Editing a minibinder against a staphylococcal DeoR-like sensor domain

The target is a DeoR-like transcriptional repressor C-terminal sensor domain-containing protein from Staphylococcus.

Target sequence: MIIGERNIDQLTKMISNSSVIAFDDHPLSIAIIDHLEQQNKKISVITFSTDIISHTVKYTNHNIIFSNARVERAKHSLVGFEVSDTFQHYLIDYYFCNVPYLYKDALYQSDSDIASLQQQLIKQSRETVLVNFPNLISLIDNYSYITKLNK

Starting binder sequence: SEEEEEEEIRRELRKVYEEFADYLESDEFIDKLSANGISGEDALRVIARARLVMIRELQEVFVELVEEYRRR

This is the structural model for those sequences.
Amino acid sequence: MIIGERNIDQLTKMISNSSVIAFDDHPLSIAIIDHLEQQNKKISVITFSTDIISHTVKYTNHNIIFSNARVERAKHSLVGFEVSDTFQHYLIDYYFCNVPYLYKDALYQSDSDIASLQQQLIKQSRETVLVNFPNLISLIDNYSYITKLNK
Amino acid sequence: SEEEEEEEIRRELRKVYEEFADYLESDEFIDKLSANGISGEDALRVIARARLVMIRELQEVFVELVEEYRRR
């Protein structure tokens, strides 16, 4: 599923209170989090983005499933095996995924560690929702596979 | 350069996608779906699937256009 900004109102109506939701860093992720708060819903947020964590703490009452992993400042991201290890035990209702590259029928990431984590979150999720239009690429050199676009 | 030509193709195809996505979310299209009994969650899923189909087709077109320019 791929969504745009005009889909947020309807999408958030489909999200149940107490859902477990994973978010990649993206303006639509912030908008979804805020709409759920405005609807008086409380969810559990899974994310490796320090920006999503900070926003959620400051402006919402949502629960945050936190990993005590190292922060990589340049990426605004939690990193290391602790992230994967913490998150692996959850069944995720929705994953709002930001994937930067598309080649043929598959999605790619430039960072292999992020790609591995995104693969894991996709497998744990009942539904994966793409929040971006990925950049079209002609070669896959130096990119890491994430998943296929499904039929 | 080849990179500049590739980026121009990418930009034009993104523009095509954005125009299509705007139509799918327009009042005209949503009203047409509703008139045929497709609303709420069902409408969102139809629109989201249409976006996915379009982006997949645009990737195929992108590769073909880039390969054509590289041969010339």

All structures and binding outcomes here are computed predictions, and none has been tested by experiment.

1. The first design puts serine in place of Val66, a residue on binder helix 3 that only grazes the target's Ser138. Predicted binding shows a loss relative to the starting sequence, which remains the working design. Ser66 makes the same marginal contact, while the distant binder residue Leu44 leaves target Met1. The local contacts do not explain the loss.

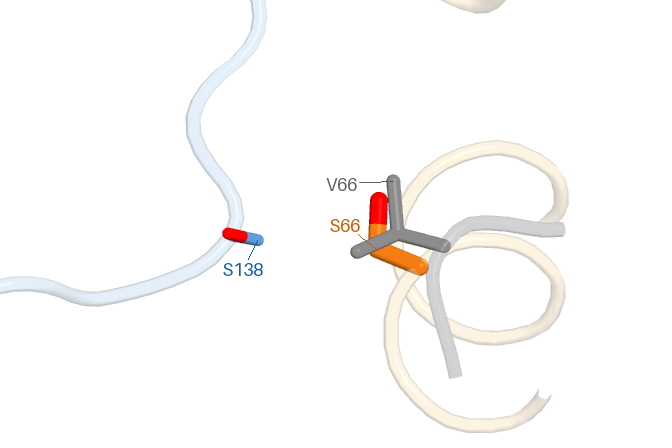
Serine in place of Val66 near target Ser138, with the old side chain gray, the new one orange and the target's residues blue. Only one of the repeated predictions is pictured each time, with dashes for its possible hydrogen bonds; the text counts only contacts that most of the models share.

2. Next comes leucine in place of Glu25, which lies on helix 1 against the target's Arg6. This edit is predicted to enhance affinity and is carried forward. The binder shifts, settling Leu25 against target Asn7 and Leu11. Binder Asp22 hydrogen-bonds to Asn7, and binder Asp27 and Ile30 engage target Gln10, although helix 3 gives up some packing. A nonpolar side chain probably suits the helical surface around Leu11 better than a carboxylate, which is costly to remove from water.

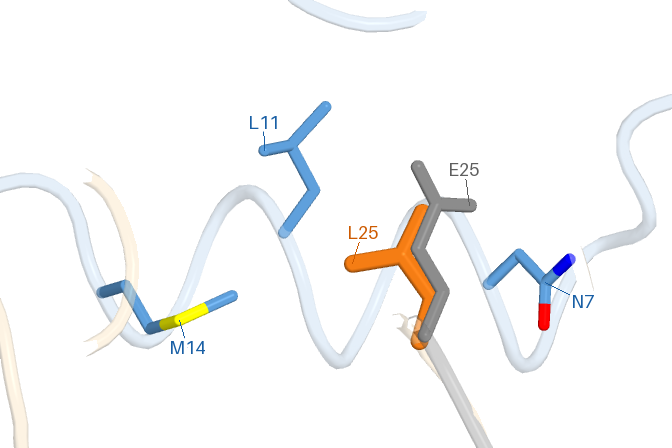
Leucine in place of Glu25, with the old binder laid onto the new pose, beside target Asn7, Leu11 and Met14.

3. This design has histidine in place of Arg10, a helix 1 residue that rests on target Leu136 and hydrogen-bonds to its backbone. On this prediction, the edit would make binding weaker, so arginine stays. His10 keeps the hydrogen bond and lies against target Phe133 and Asn135, while binder Arg49 parts from target Glu127. The rigid ring may fit this loop less comfortably, but the contacts offer no clear cause.

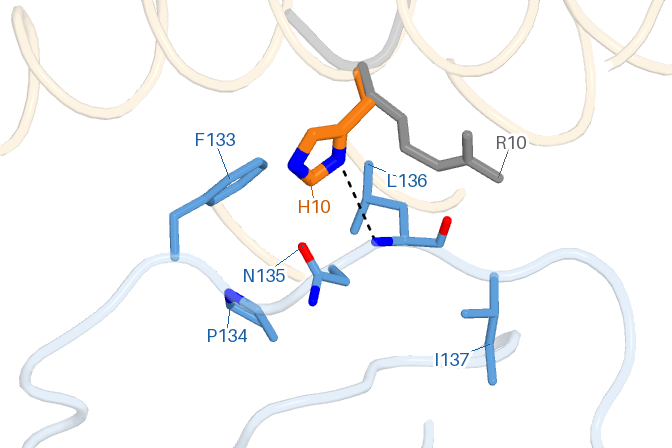
Histidine in place of Arg10, with target residues Phe133 through Ile137.

4. Two edits come together: glutamate in place of Leu25, which touches target Asn7 and Leu11, and tyrosine in place of Leu52, which meets target Leu130 from helix 3. The modelled grip loosens greatly, and neither edit is kept. Glu25 retains the same neighbors, and Tyr52 adds target Leu149 and Asn150, but binder Arg45 loses its salt bridge to target Glu127. The restored charge, the bulky ring or both could be responsible.

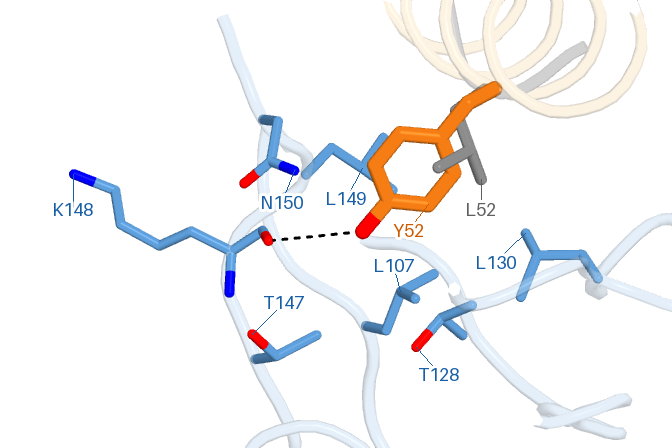
Tyrosine in place of Leu52, with target residues including Leu130, Leu149 and Asn150.

5. Here the edit is asparagine in place of Ala48, whose methyl group on helix 3 sits against target Val129. Predicted affinity rises, and Asn48 joins the working design. It still touches Val129 and now hydrogen-bonds to target Glu127 and the backbone of Thr128. Binder Tyr17 also reaches target Met1, while binder Arg45 and Arg49 release Glu127. The amide probably helps by satisfying polar groups to which alanine has nothing to offer.

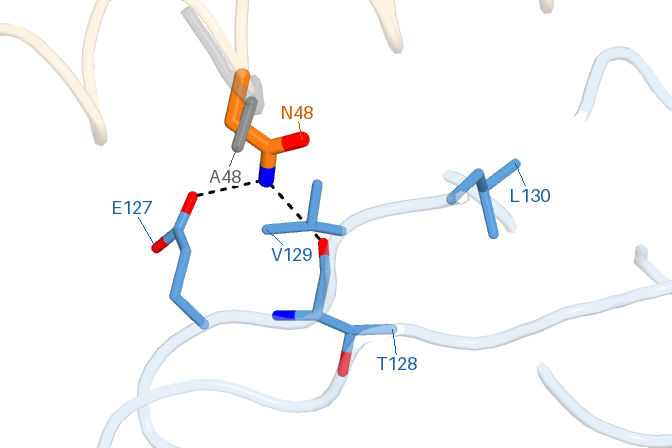
Asparagine in place of Ala48, with target Glu127, Thr128, Val129 and Leu130.

6. This design combines aspartate in place of Glu6, which brushes target Ser138 from helix 1, with arginine in place of Leu44, which nestles among target Leu11, Met14 and Tyr94 from helix 3. The computed result is a large loss in binding, and both edits are dropped. No reliable arrangement of the complex emerges, so new contacts cannot be assigned. Forcing a charge into a hydrophobic patch is a plausible cause, though neither edit is tested alone.

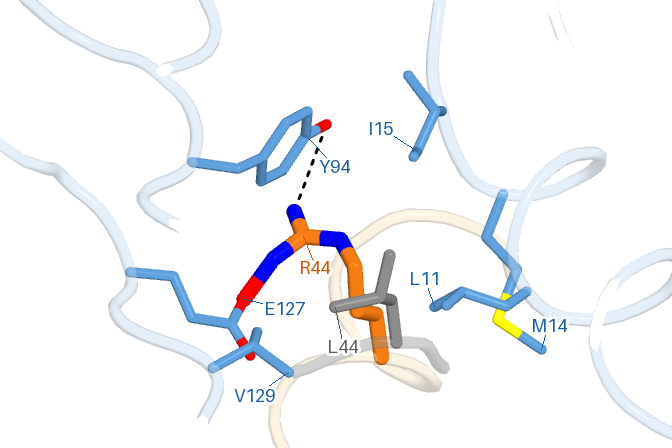
Arginine in place of Leu44, with target residues including Leu11, Met14 and Tyr94.

7. The next pair is leucine in place of Arg10 and isoleucine in place of Arg51. Arg10 hydrogen-bonds to the target backbone at Leu136; Arg51, on helix 3, does so at Leu130 and also touches target Met1. The pair is predicted to reduce affinity sharply and is set aside. Leu10 now leans on Leu136 and Ile51 on target Ile2, and binder Leu13 loses Leu136. Neither new side chain can donate a hydrogen bond, which likely contributes, but their effects cannot be separated.

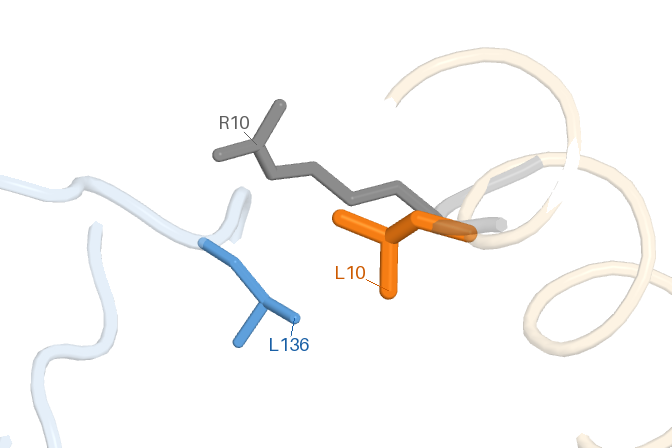
Leucine in place of Arg10 near target Leu136, with the old binder laid onto the new pose.

8. Glutamate in place of Leu25 is now tried alone, at a point where the leucine contacts target Asn7. On this prediction, binding would be weaker, and the working design keeps leucine. Glu25 stays against Asn7 and hydrogen-bonds to the backbone of target Gly4. Binder Asp22 gives up its bond to Asn7 and takes over from binder Asp27 in the salt bridge with target Arg6. As in design 2, the site appears to prefer a nonpolar residue, even when glutamate finds a partner.

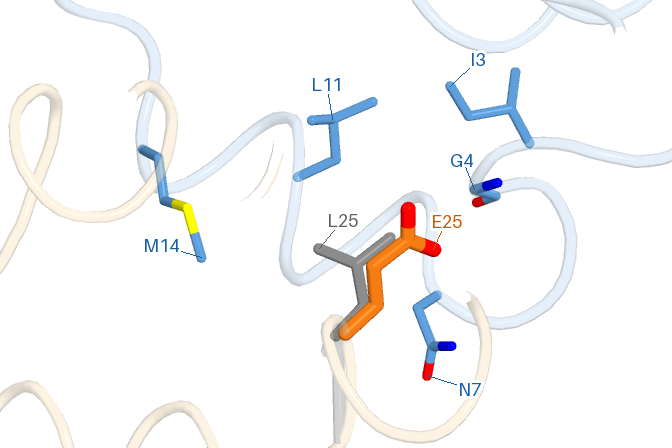
Glutamate in place of Leu25, with target Ile3, Gly4, Asn7, Leu11 and Met14.

9. Helix 3 receives asparagine in place of Leu52 and leucine in place of Arg56, where the old residues touch target Leu130 and Leu149, respectively. The predicted grip tightens, and both edits are carried forward. Asn52 lies against target Leu149 and Asn150 and hydrogen-bonds to the latter's backbone, while Leu56 fits among target Asp105, Leu149 and Lys151. Binder Arg49 gains a bond to the Lys151 backbone. Together the edits seem to secure the target's C-terminal loop, though neither can be credited separately.

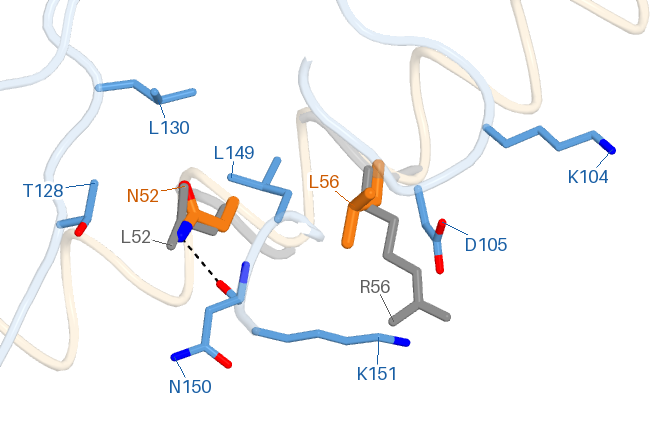
Asparagine in place of Leu52 and leucine in place of Arg56, with target residues including Asp105, Leu130, Leu149, Asn150 and Lys151.

10. This design puts methionine in place of Leu56, the residue touching target Asp105, Leu149 and Lys151. Computed affinity falls steeply, so Leu56 stays. Met56 keeps Leu149 but turns to target Leu102, Ala106 and Leu107, and the binder moves. Binder Arg10 and Arg49 lose their bonds to the target backbone, and binder Leu13 leaves target Leu136. The longer, unbranched side chain may favor a different seat, at the expense of anchors elsewhere.

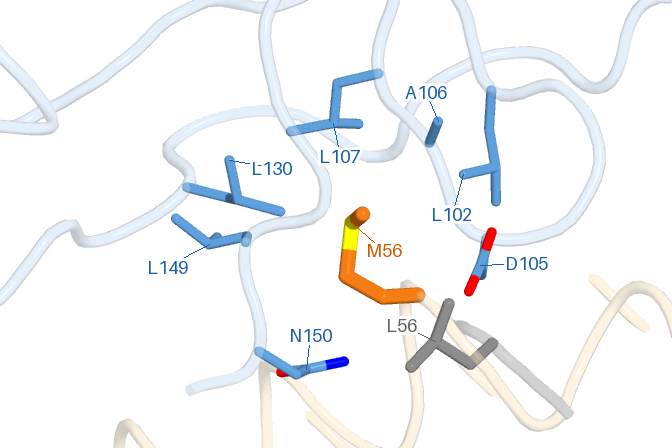
Methionine in place of Leu56, with target residues including Leu102, Asp105, Ala106, Leu107 and Leu149.

11. The edits here, both on helix 3, are histidine in place of Arg49 and phenylalanine in place of Leu58. Arg49 forms a salt bridge with target Glu127 and bonds to the backbone of target Lys151, while Leu58 touches target Phe133. Modelled binding shows a large loss, and the working design is unchanged. His49 merely rests against Lys151. Phe58 adds target Leu136, but binder Leu13 loses that contact and binder Gln59 loses its bond to target Ile137. Histidine's shorter reach and crowding by the phenyl ring are both possible causes.

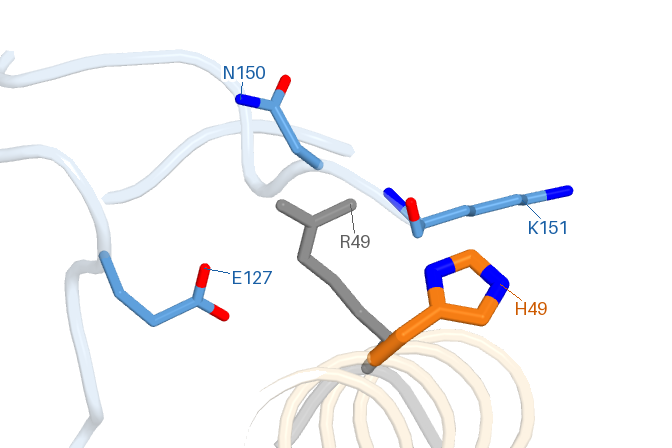
Histidine in place of Arg49, with target Glu127, Asn150 and Lys151.

12. Also on helix 3 come leucine in place of Ile55, which touches target Phe133, Pro134 and Leu149, and tyrosine in place of Phe62, which covers target Leu136, Ile137 and Ser138. The pair is predicted to roughly preserve affinity and is not adopted. Both positions keep their neighbors, and Tyr62 adds a hydrogen bond to the Leu136 backbone. That bond may only replace one with water, or be offset as binder Asn52 and Leu58 lose some packing.

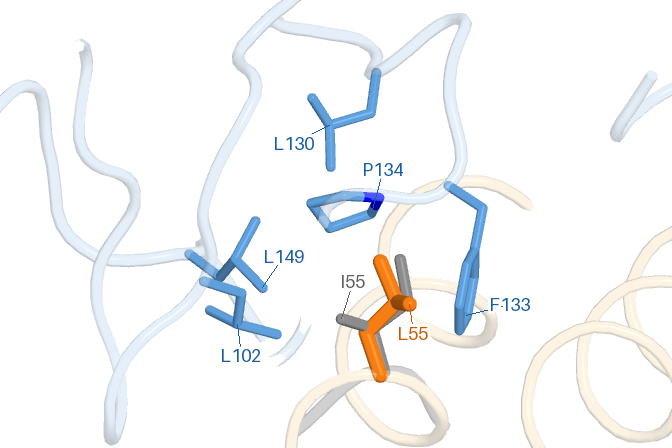
Leucine in place of Ile55, with target Leu102, Leu130, Phe133, Pro134 and Leu149.

13. This design has glutamate in place of Asp27, a helix 2 residue that forms a salt bridge with target Arg6 and a hydrogen bond with target Gln10. On this prediction, binding would be little different, and Asp27 stays. Glu27 makes neither bond and only skims Gln10. The aspartate's bonds therefore seem to contribute little, as is common where water competes for polar groups.

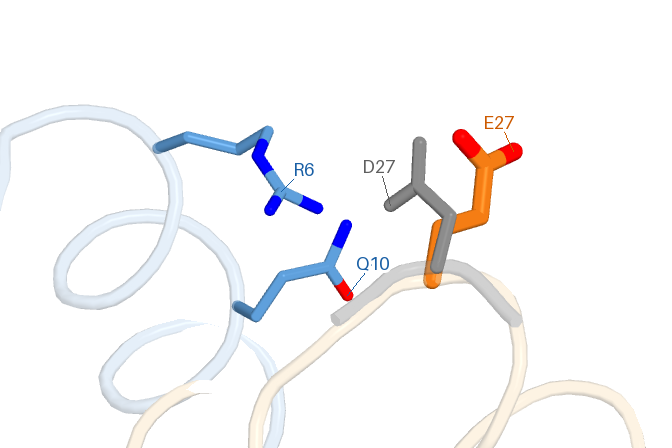
Glutamate in place of Asp27, with target Arg6 and Gln10.

14. Next is asparagine in place of Arg10, the hydrogen-bond donor to the backbone of target Leu136. The modelled grip neither tightens nor loosens appreciably, so arginine remains. Asn10 keeps the bond and rests against Leu136, and binder Glu6 bonds to target Ser138. A positive charge thus appears dispensable here. Since histidine keeps the same bond yet fares worse, the donor's shape probably matters too.

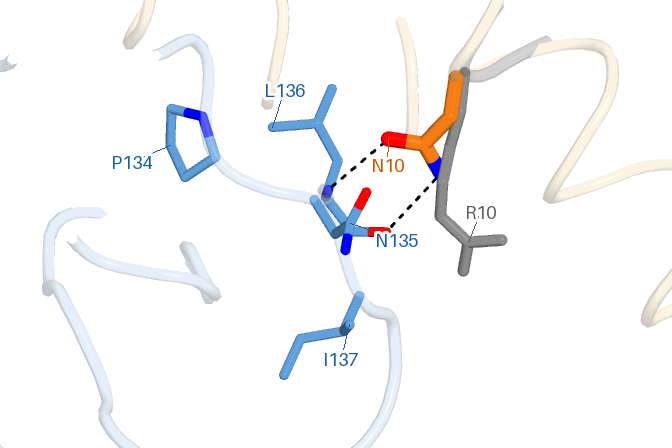
Asparagine in place of Arg10, with target Pro134, Asn135, Leu136 and Ile137.

15. Leucine in place of Ile55 is tried by itself, where isoleucine meets target Phe133, Pro134 and Leu149. Predicted affinity stays about level, and the working design keeps Ile55. Leu55 touches the same residues, while binder Gln59 gains target Tyr103 and binder Leu58 loses Phe133. In agreement with design 12, this hydrophobic patch seems to accept either branching pattern.

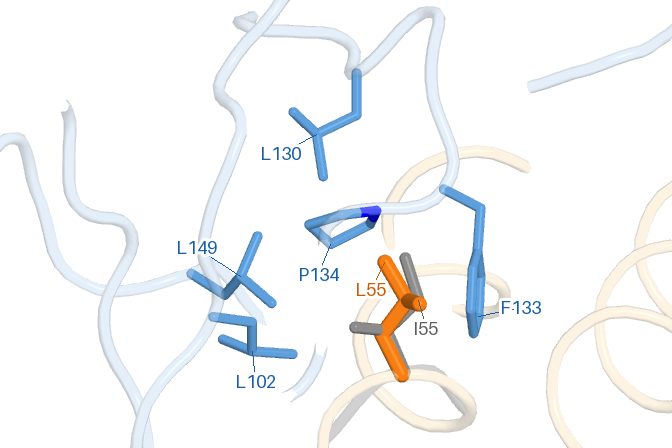
Leucine in place of Ile55 as a single edit, with target Leu102, Leu130, Phe133, Pro134 and Leu149.

16. This design puts valine in place of Ile30, which lies on helix 2 against target Gln10. Computed binding is near parity with the working design, and the edit is not kept. Val30 touches both Gln10 and target Met14, suggesting that a slightly smaller nonpolar side chain serves about equally well.

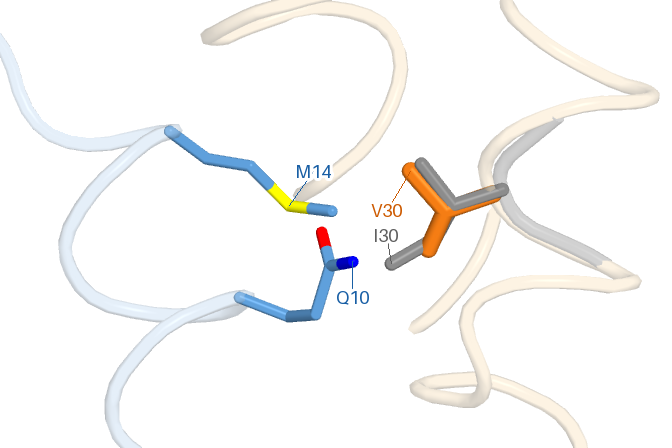
Valine in place of Ile30, with target Gln10 and Met14.

The best design overall is design 9, which carries Leu25, Asn48, Asn52 and Leu56. It is predicted to bind far better than the starting binder, and its interface is modelled with confidence.

Final binder sequence: SEEEEEEEIRRELRKVYEEFADYLLSDEFIDKLSANGISGEDALRVINRARNVMILELQEVFVELVEEYRRR

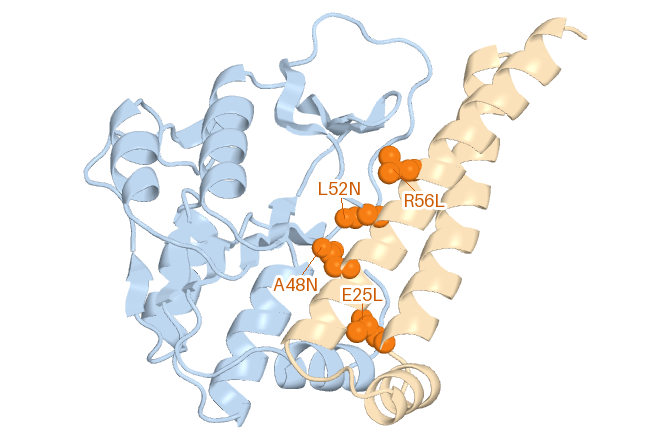
The final complex, with the target pale blue, the binder pale orange and the side chains that differ from the start as orange spheres.

The predictions favor nonpolar side chains against the target's hydrophobic patches. Binder Leu25 and Leu44 cover the region around target Leu11 and Met14. Binder Leu13, Tyr17, Ile55, Leu58 and Phe62 line the target loop from Phe133 to Ser138, and binder Leu56 sits against target Leu149. Of these, leucine at positions 25 and 56 has the most direct support from single edits.

They also favor polar side chains that reach the target's backbone: an amide at binder position 48 for Thr128, and asparagine at 52, adopted together with Leu56, for Asn150. Binder Arg10, Arg49, Arg51 and Gln59 make similar bonds to target Leu136, Lys151, Leu130 and Ile137, respectively. There is room for asparagine at 10, glutamate at 27, valine at 30 or leucine at 55.

On these predictions, the binder should avoid glutamate at 25, histidine at 10, serine at 66 and especially methionine at 56. A charge at 44, bulky rings at 52 or 58, leucine at 10 and replacement of Arg49 or Arg51 also look unfavorable, although each is seen only alongside another edit.